Side-chain recognition between a minibinder and peptide deformylase

The target is a bacterial peptide deformylase, the enzyme that removes the formyl group from newly made proteins.

Target sequence: MSEQPAATTEHPVAAWSEDDLGVEGRVLDVVRAPAVVLSTVGEPVDPCSPDSVQLAADLVATMRVSPGCVGLAAPQVGVSAQMFCVDVSEHPKTRGHHGTFVLCNAEVVASSRNEKAREGCMSVPDLTGDVKRASRLTVRGRLPGTGEEVEIETSAFEARALQHEIDHCQGLLFVDRAAGAHAIYSRKTYL

Starting binder: MSSEEIATLKRLLEQLQESQEIIIKLLIEVQDSPDKKEREELFRVFKRLSKLIRLVARRLNGGSSFIDPEDSDSDDEDEEDEKYYF

Folding the sequences together gives this model.
Amino acid sequence: MSEQPAATTEHPVAAWSEDDLGVEGRVLDVVRAPAVVLSTVGEPVDPCSPDSVQLAADLVATMRVSPGCVGLAAPQVGVSAQMFCVDVSEHPKTRGHHGTFVLCNAEVVASSRNEKAREGCMSVPDLTGDVKRASRLTVRGRLPGTGEEVEIETSAFEARALQHEIDHCQGLLFVDRAAGAHAIYSRKTYL
Amino acid sequence: MSSEEIATLKRLLEQLQESQEIIIKLLIEVQDSPDKKEREELFRVFKRLSKLIRLVARRLNGGSSFIDPEDSDSDDEDEEDEKYYF
């Protein structure tokens, strides 16, 4: 059961607000494996810096124009930084979510219950894979702009998305998490 | 590290990336193949190259952060309920 409908009636403290940050996002190119930035541990960022605020806006803008994209990490746009955005609100398997948000320097502080499900990634566009992730998760990170530390307790598809994006910031792709070749599939046209 | 060693590692990284690009293309081509052993071998090569690229990139960048997902999520997940050391 989703613990909160708040993303539809009130935005969580993590929710993205371009008006509060005063910047306009730019649509960036998404890099593909095996670009080295995707295999590099991202640098921690100063969440309050203008560069971090601009990057946050760029990630959100890029995610929003990309069909089917529910998360995007800085390494996927060629920037070796610990920052990503997520919005799983439109995904049919989502059971609860926090709307659109960006986290800097995020880390998993609690996780439990493993669940296997299919993942895809804009940086590996020709493959999908079945990946085991925690289905209950608590992530701690900082908001771009204010630098406010937040903890997000989440589950199900949003928990999966967060782990996927945190992995990107650590130089990992979903293929690195797959149990074996039997878990990897060709990604055909399916829109 | 000397400037010569740095240049050598950068060249190695470039070569590993070129090899990985080829492996990705091969892995995509064989996903519809009935040859399970070939798919398994290419996947294993892909994962090993990915790990090597990460190690070389970390060496060049002086990073201390390290994540190694190798085999912690293998088919023996039940056995992985085992233990953690602090």

The 86-residue binder has two helices and a long acidic tail. Its first helix lies against target Ala33, Pro34 and Val36 and extends to Leu127 and Ser186. Its second rests on the surface around target Val175 and Asp176. All structures and binding effects here are computed, and none is measured. Each mutant is compared with the parent, the best design up to that point.

I53T/D75T alters a helix residue that grazes target Ser39 and a tail residue that grazes Ala179 and His182. The mutant should bind about as avidly as the parent, which stays. Thr53 remains marginal, and the Thr75 backbone hydrogen-bonds to target Lys116 with no apparent net benefit.

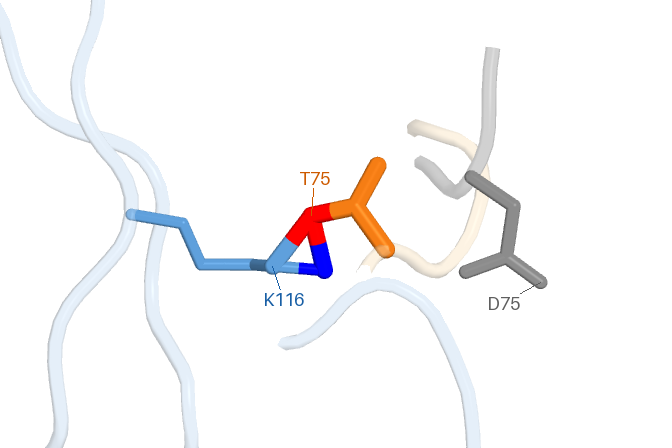
D75T near target Lys116, with the old binder laid onto the new pose; old side chains are gray, new ones orange and target residues blue. Only one of the repeated predictions is pictured each time, with dashes for its possible hydrogen bonds; the text counts only contacts that most of the models share.

K83G removes a tail side chain that has no steady partner. I'd call it a predicted winner, and it becomes the parent. Gly83 only brushes the target, but binder Ser74 now packs on target His182, Glu79 packs on Asp130, and Asp81 forms a salt bridge with Arg187. Glycine's flexibility probably lets the surrounding tail settle.

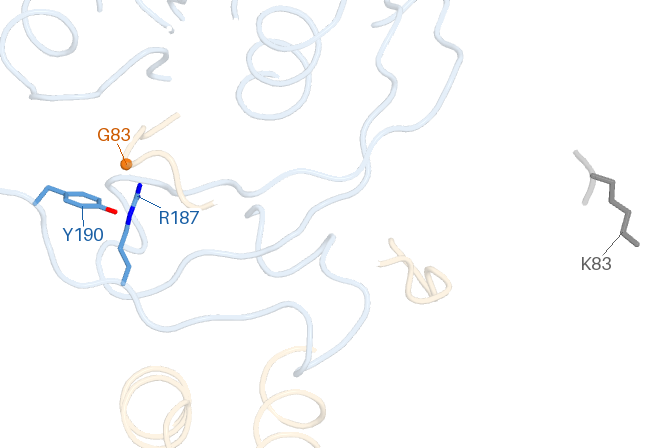
K83G near target Arg187 and Tyr190, with the old binder laid onto the new pose.

L27K replaces a first-helix leucine that makes no lasting target contact. The predicted effect is strongly unfavorable, and the mutation is dropped. No reliable pose emerges, so contacts cannot explain the loss. Lysine may disturb nonpolar packing that supports the helix.

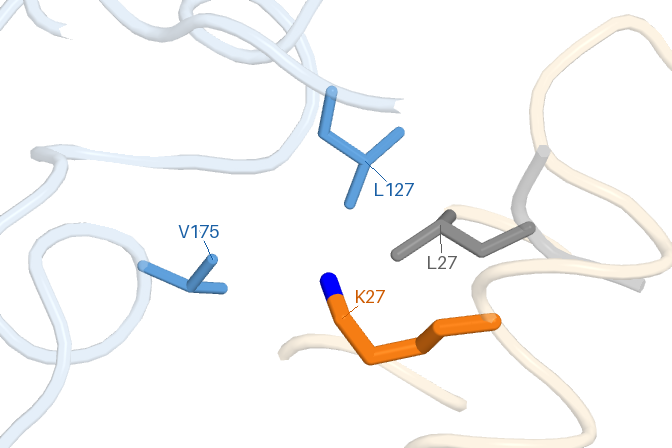
L27K with target Leu127 and Val175.

D32L/D76E changes aspartates that lightly touch target Ser186 and Lys116, respectively. This binder should bind less avidly than the parent and is set aside. Its placement is uncertain, and neither mutation can be blamed alone.

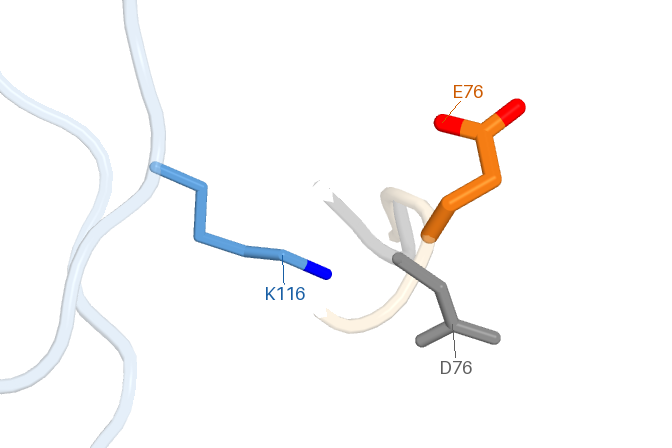
D76E with target Lys116.

In F43Y/R58D/E77Y/E80I, the original Phe43 packs on target Val175, Ala178, Gly180, Ala181 and Ile184. Arg58 has no steady partner, while Glu77 and Glu80 skim target Lys116 and Arg118. I'd call the set a predicted loser, and the parent stands. Without a dependable pose, the cause remains open.

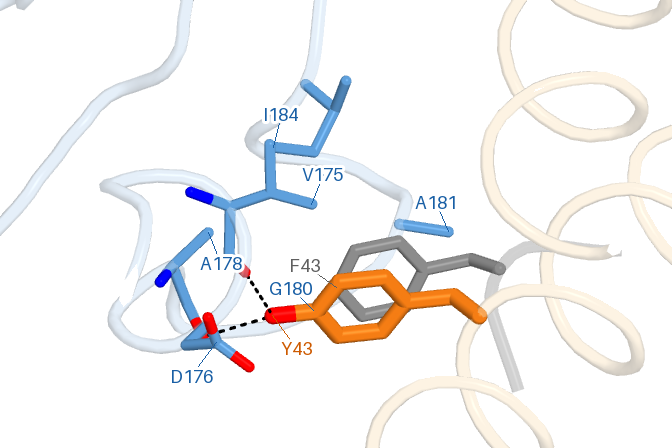
F43Y with target Val175, Asp176, Ala178, Gly180, Ala181 and Ile184.

L27Q/D76E revisits Leu27, which lacks a steady partner, and Asp76, which brushes target Lys116. The prediction is unfavorable, with no trustworthy pose, and the pair is discarded. Both polar replacements of Leu27 accompany losses, but so does D76E both times it appears, so either mutation could be responsible.

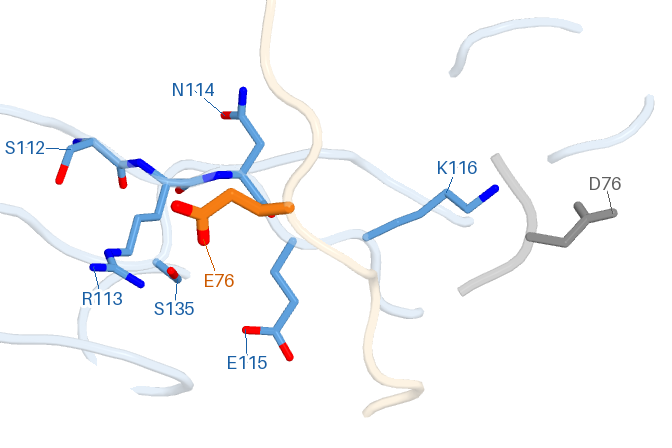
D76E laid onto the parent's pose, beside target Ser112 through Lys116 and Ser135.

D32N/P69V/E79D/Y84W mainly affects the tail. Asp32 grazes target Ser186, Pro69 packs on Asp176 and Arg177, and Glu79 on Asp130. Tyr84 lies against target Gly68, Val70, His91 and Pro92, and its backbone bonds to Arg187. The mutant should bind less avidly and is not kept. Its pose is unresolved, though losing proline's rigidity or glutamate's reach could plausibly loosen the tail.

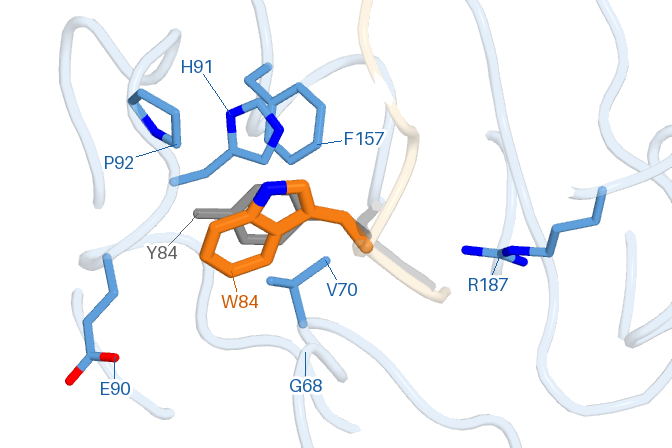
Y84W with target Gly68, Val70, Glu90, His91, Pro92, Phe157 and Arg187.

In L13Y/Y85S, Leu13 starts at the edge of target Val36. Tyr85 pairs its backbone with target Gly68 and Val70 and packs on Cys121, Met122 and Arg187. I'd expect a loser for binding, so the parent stays. No convincing pose is found. Serine may be too small to replace the tyrosine's packing, although L13Y could also contribute.

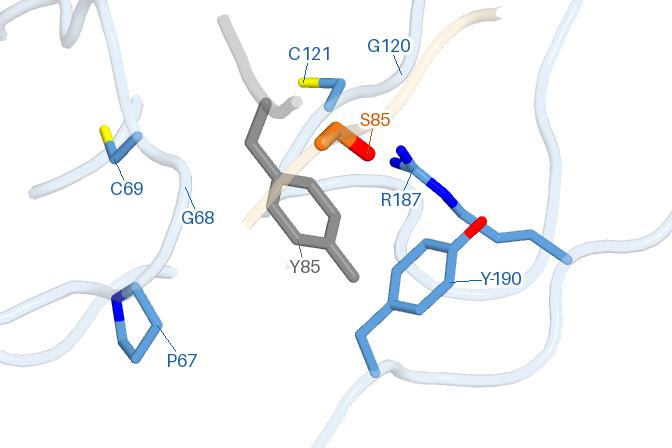
Y85S laid onto the parent's pose, with target Pro67 through Cys69, Gly120, Cys121, Arg187 and Tyr190.

F46Y adds a hydroxyl to a ring that packs on target Val175. The predicted effect is favorable, and the mutation is carried forward. Tyr46 keeps that contact and hydrogen-bonds to target Asp176, although binder Arg54 loses its salt bridge there. Binder Gln17 and Glu21 also gain hydrogen bonds along target residues 36 to 40. Tyrosine seems suited to a spot where a nonpolar surface adjoins a carboxylate.

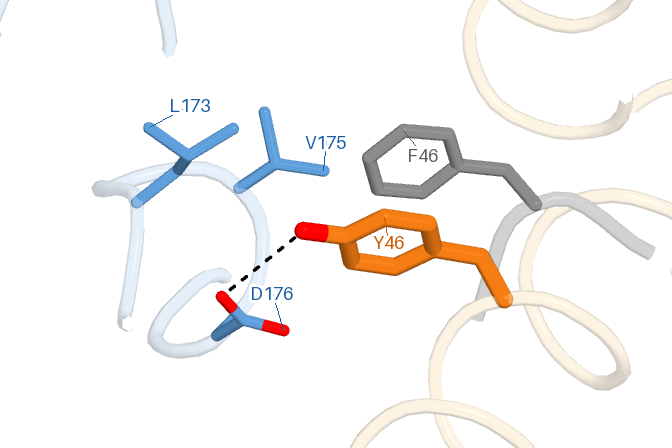
F46Y with target Leu173, Val175 and Asp176.

R39K/E40K changes neighboring second-helix residues, both just touching target Ala181. This binder should bind more avidly and becomes the parent. Lys39 hydrogen-bonds to the backbone of target Ala181 and Ile184, and binder Lys47 bonds to that of Asp176, while Lys40 stays peripheral. An amine donating to backbone carbonyls is a plausible explanation, but the two mutations are not tested separately.

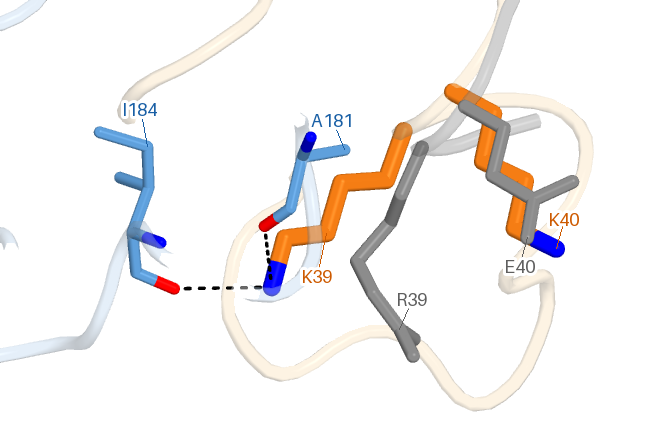
R39K/E40K with target Ala181 and Ile184.

F43Y/I53M/Y84W/Y85R spans helix and tail. Phe43 covers the target patch from Val175 to Ile184, Ile53 grazes Ser39, Tyr84 rests by His91 and Pro92, and Tyr85 packs by Cys121 and Met122. I'd call it a predicted winner, and all four mutations are kept. Tyr43 adds a hydrogen bond to the target's Val175 backbone, Met53 packs on Pro34 and Ser39, and Trp84 extends to Glu90 and Leu191. Arg85 preserves the backbone pairing and bonds to the backbone of target Pro67. Fuller packing with added polar anchors may explain the gain, though no mutation earns sole credit. F43Y and Y84W both appeared in losing mutants, so a failed combination need not condemn its members.

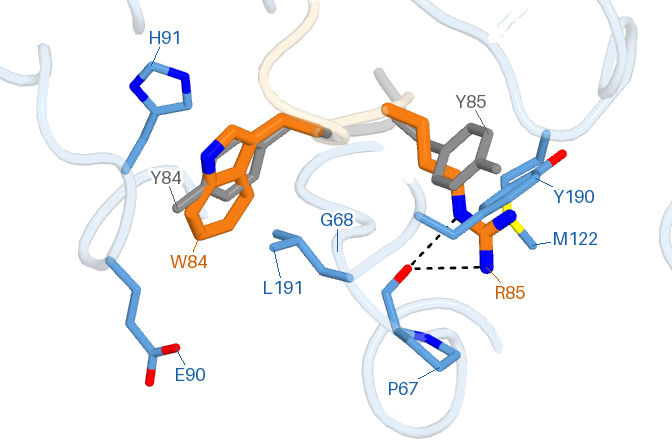
Y85R/Y84W with target Pro67, Gly68, Glu90, His91, Met122, Tyr190 and Leu191.

A57I/E77T alters a helix alanine that barely reaches target Ser39 and Thr40, and a tail glutamate that skims Lys116 and Asp130. The prediction is favorable, making this the parent. Ile57 packs on target Val36, Ser39 and Thr40, and Thr77 on Asp130, while binder Met53 leaves Ser39. Filling a gap and removing a negative charge beside an aspartate could each help.

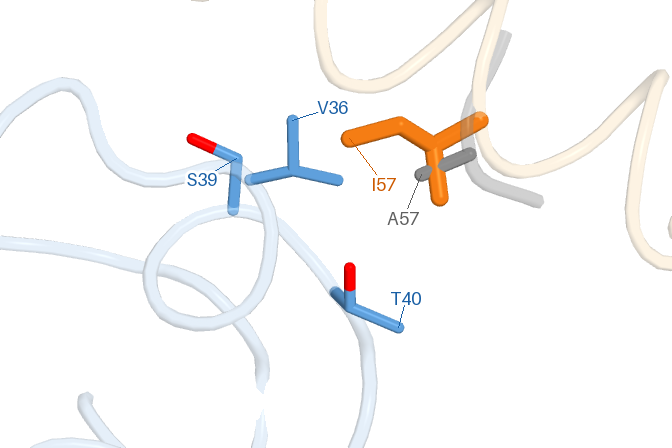
A57I with target Val36, Ser39 and Thr40.

Y43Q replaces the ring that packs on target Val175, Gly180, Ala181 and Ile184 and bonds to the Val175 backbone. The mutant should bind less avidly and is rejected. Gln43 hydrogen-bonds to the backbone of target Gly180 and Ala183 but packs only on Ile184, and binder Tyr46 loses its bond to Asp176. Polar contacts apparently cannot substitute for an aromatic face here.

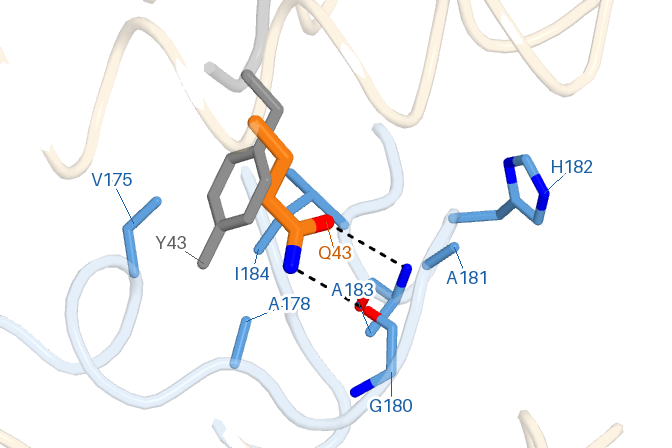
Y43Q with target Val175, Ala178 and Gly180 through Ile184.

In Q20M/Y46R/D75S/E79D, Gln20 initially packs on target Pro34, and Tyr46 engages Val175 and Asp176. The Asp75 backbone bonds to target Lys116, while Glu79 forms a salt bridge with Lys93 and bonds to the Arg118 backbone. I'd call it a heavy loser in the predictions, and it is dropped. No credible pose remains. Losing the Tyr46 ring and shortening Glu79 are reasonable but unproven suspects.

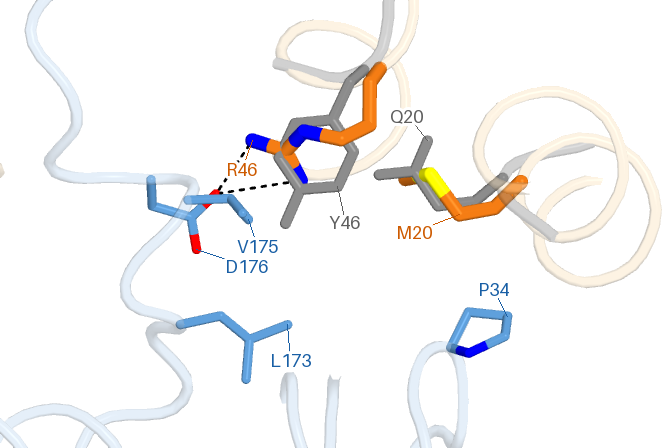
Y46R/Q20M with target Pro34, Leu173, Val175 and Asp176.

K39H/D73M/D76L/F86L changes residues that bond to the target backbone at Ala181 and Ile184 (Lys39), to that of Ala179 (Asp73), and to His182 (Asp76). The terminal Phe86 nests among target Val70, Glu119, Phe157, Ala161 and His164. The predicted effect is unfavorable, and the parent is retained. The pose shifts: His39 bonds only to target Ala181, Met73 packs on Arg177, and Leu76 and Leu86 find no steady partners. Losing these anchors together probably costs the tail its grip.

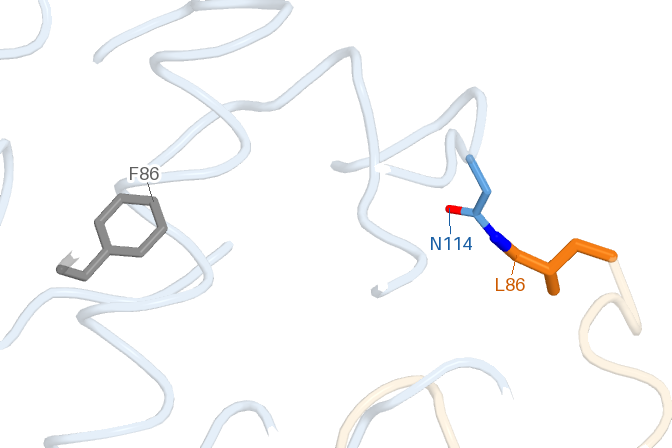
F86L near target Asn114, with the old binder laid onto the new pose.

I28A trims a residue that packs on target Asp126 and Leu127 and bonds through its backbone to Ser186. The mutant should bind about as avidly as the parent, which stays. Ala28 only grazes those partners, but binder Ile24 and Leu27 now pack on target Leu127, perhaps compensating.

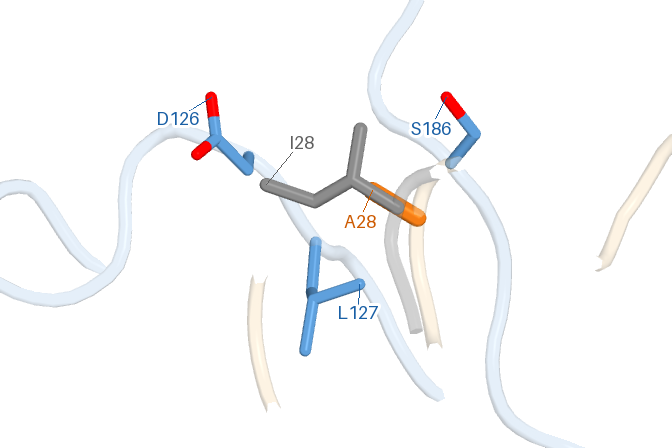
I28A with target Asp126, Leu127 and Ser186.

The best design is therefore the parent established by A57I/E77T, carrying R39K/E40K/F43Y/F46Y/I53M/A57I/E77T/K83G/Y84W/Y85R. It is predicted to bind far better than the starting design, and its interface is modelled with confidence.

Final binder: MSSEEIATLKRLLEQLQESQEIIIKLLIEVQDSPDKKEKKELYRVYKRLSKLMRLVIRRLNGGSSFIDPEDSDSDDTDEEDEGWRF

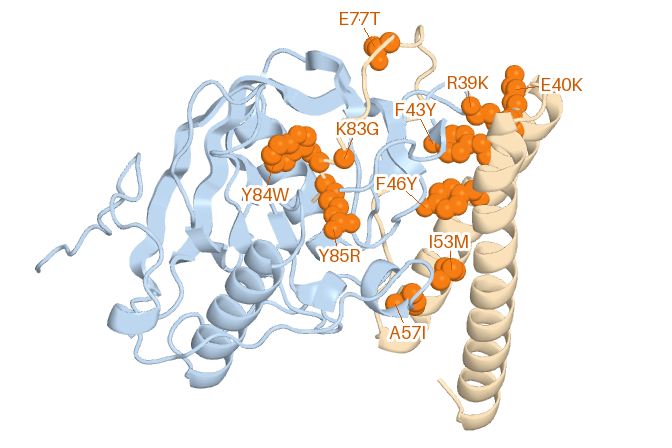
The final complex, with the target pale blue, the binder pale orange and side chains that differ from the start shown as orange spheres.

The predictions favor aromatic rings with hydroxyls at binder positions 43 and 46, covering target Val175 while bonding to its backbone and to Asp176. Binder Ser50 and Arg54 also engage that aspartate. With less certainty, since they arrive in combinations, they favor lysine at 39 for the target backbone at Ala181 and Ile184, and sizable nonpolar side chains at 53 and 57 for the stretch from Pro34 to Thr40.

In the tail, the predictions favor glycine at 83, followed by large residues: tryptophan by target His91, arginine by Pro67, and phenylalanine in the pocket by Phe157 and His164. Acidic residues at binder 76, 79 and 81 meet target His182, Lys93 and Arg187. The clearest things to avoid are lysine at 27 and glutamine in place of the ring at 43. Shrinking positions 85 and 86 or removing the ring at 46 also looks risky, whereas position 28 tolerates a small side chain.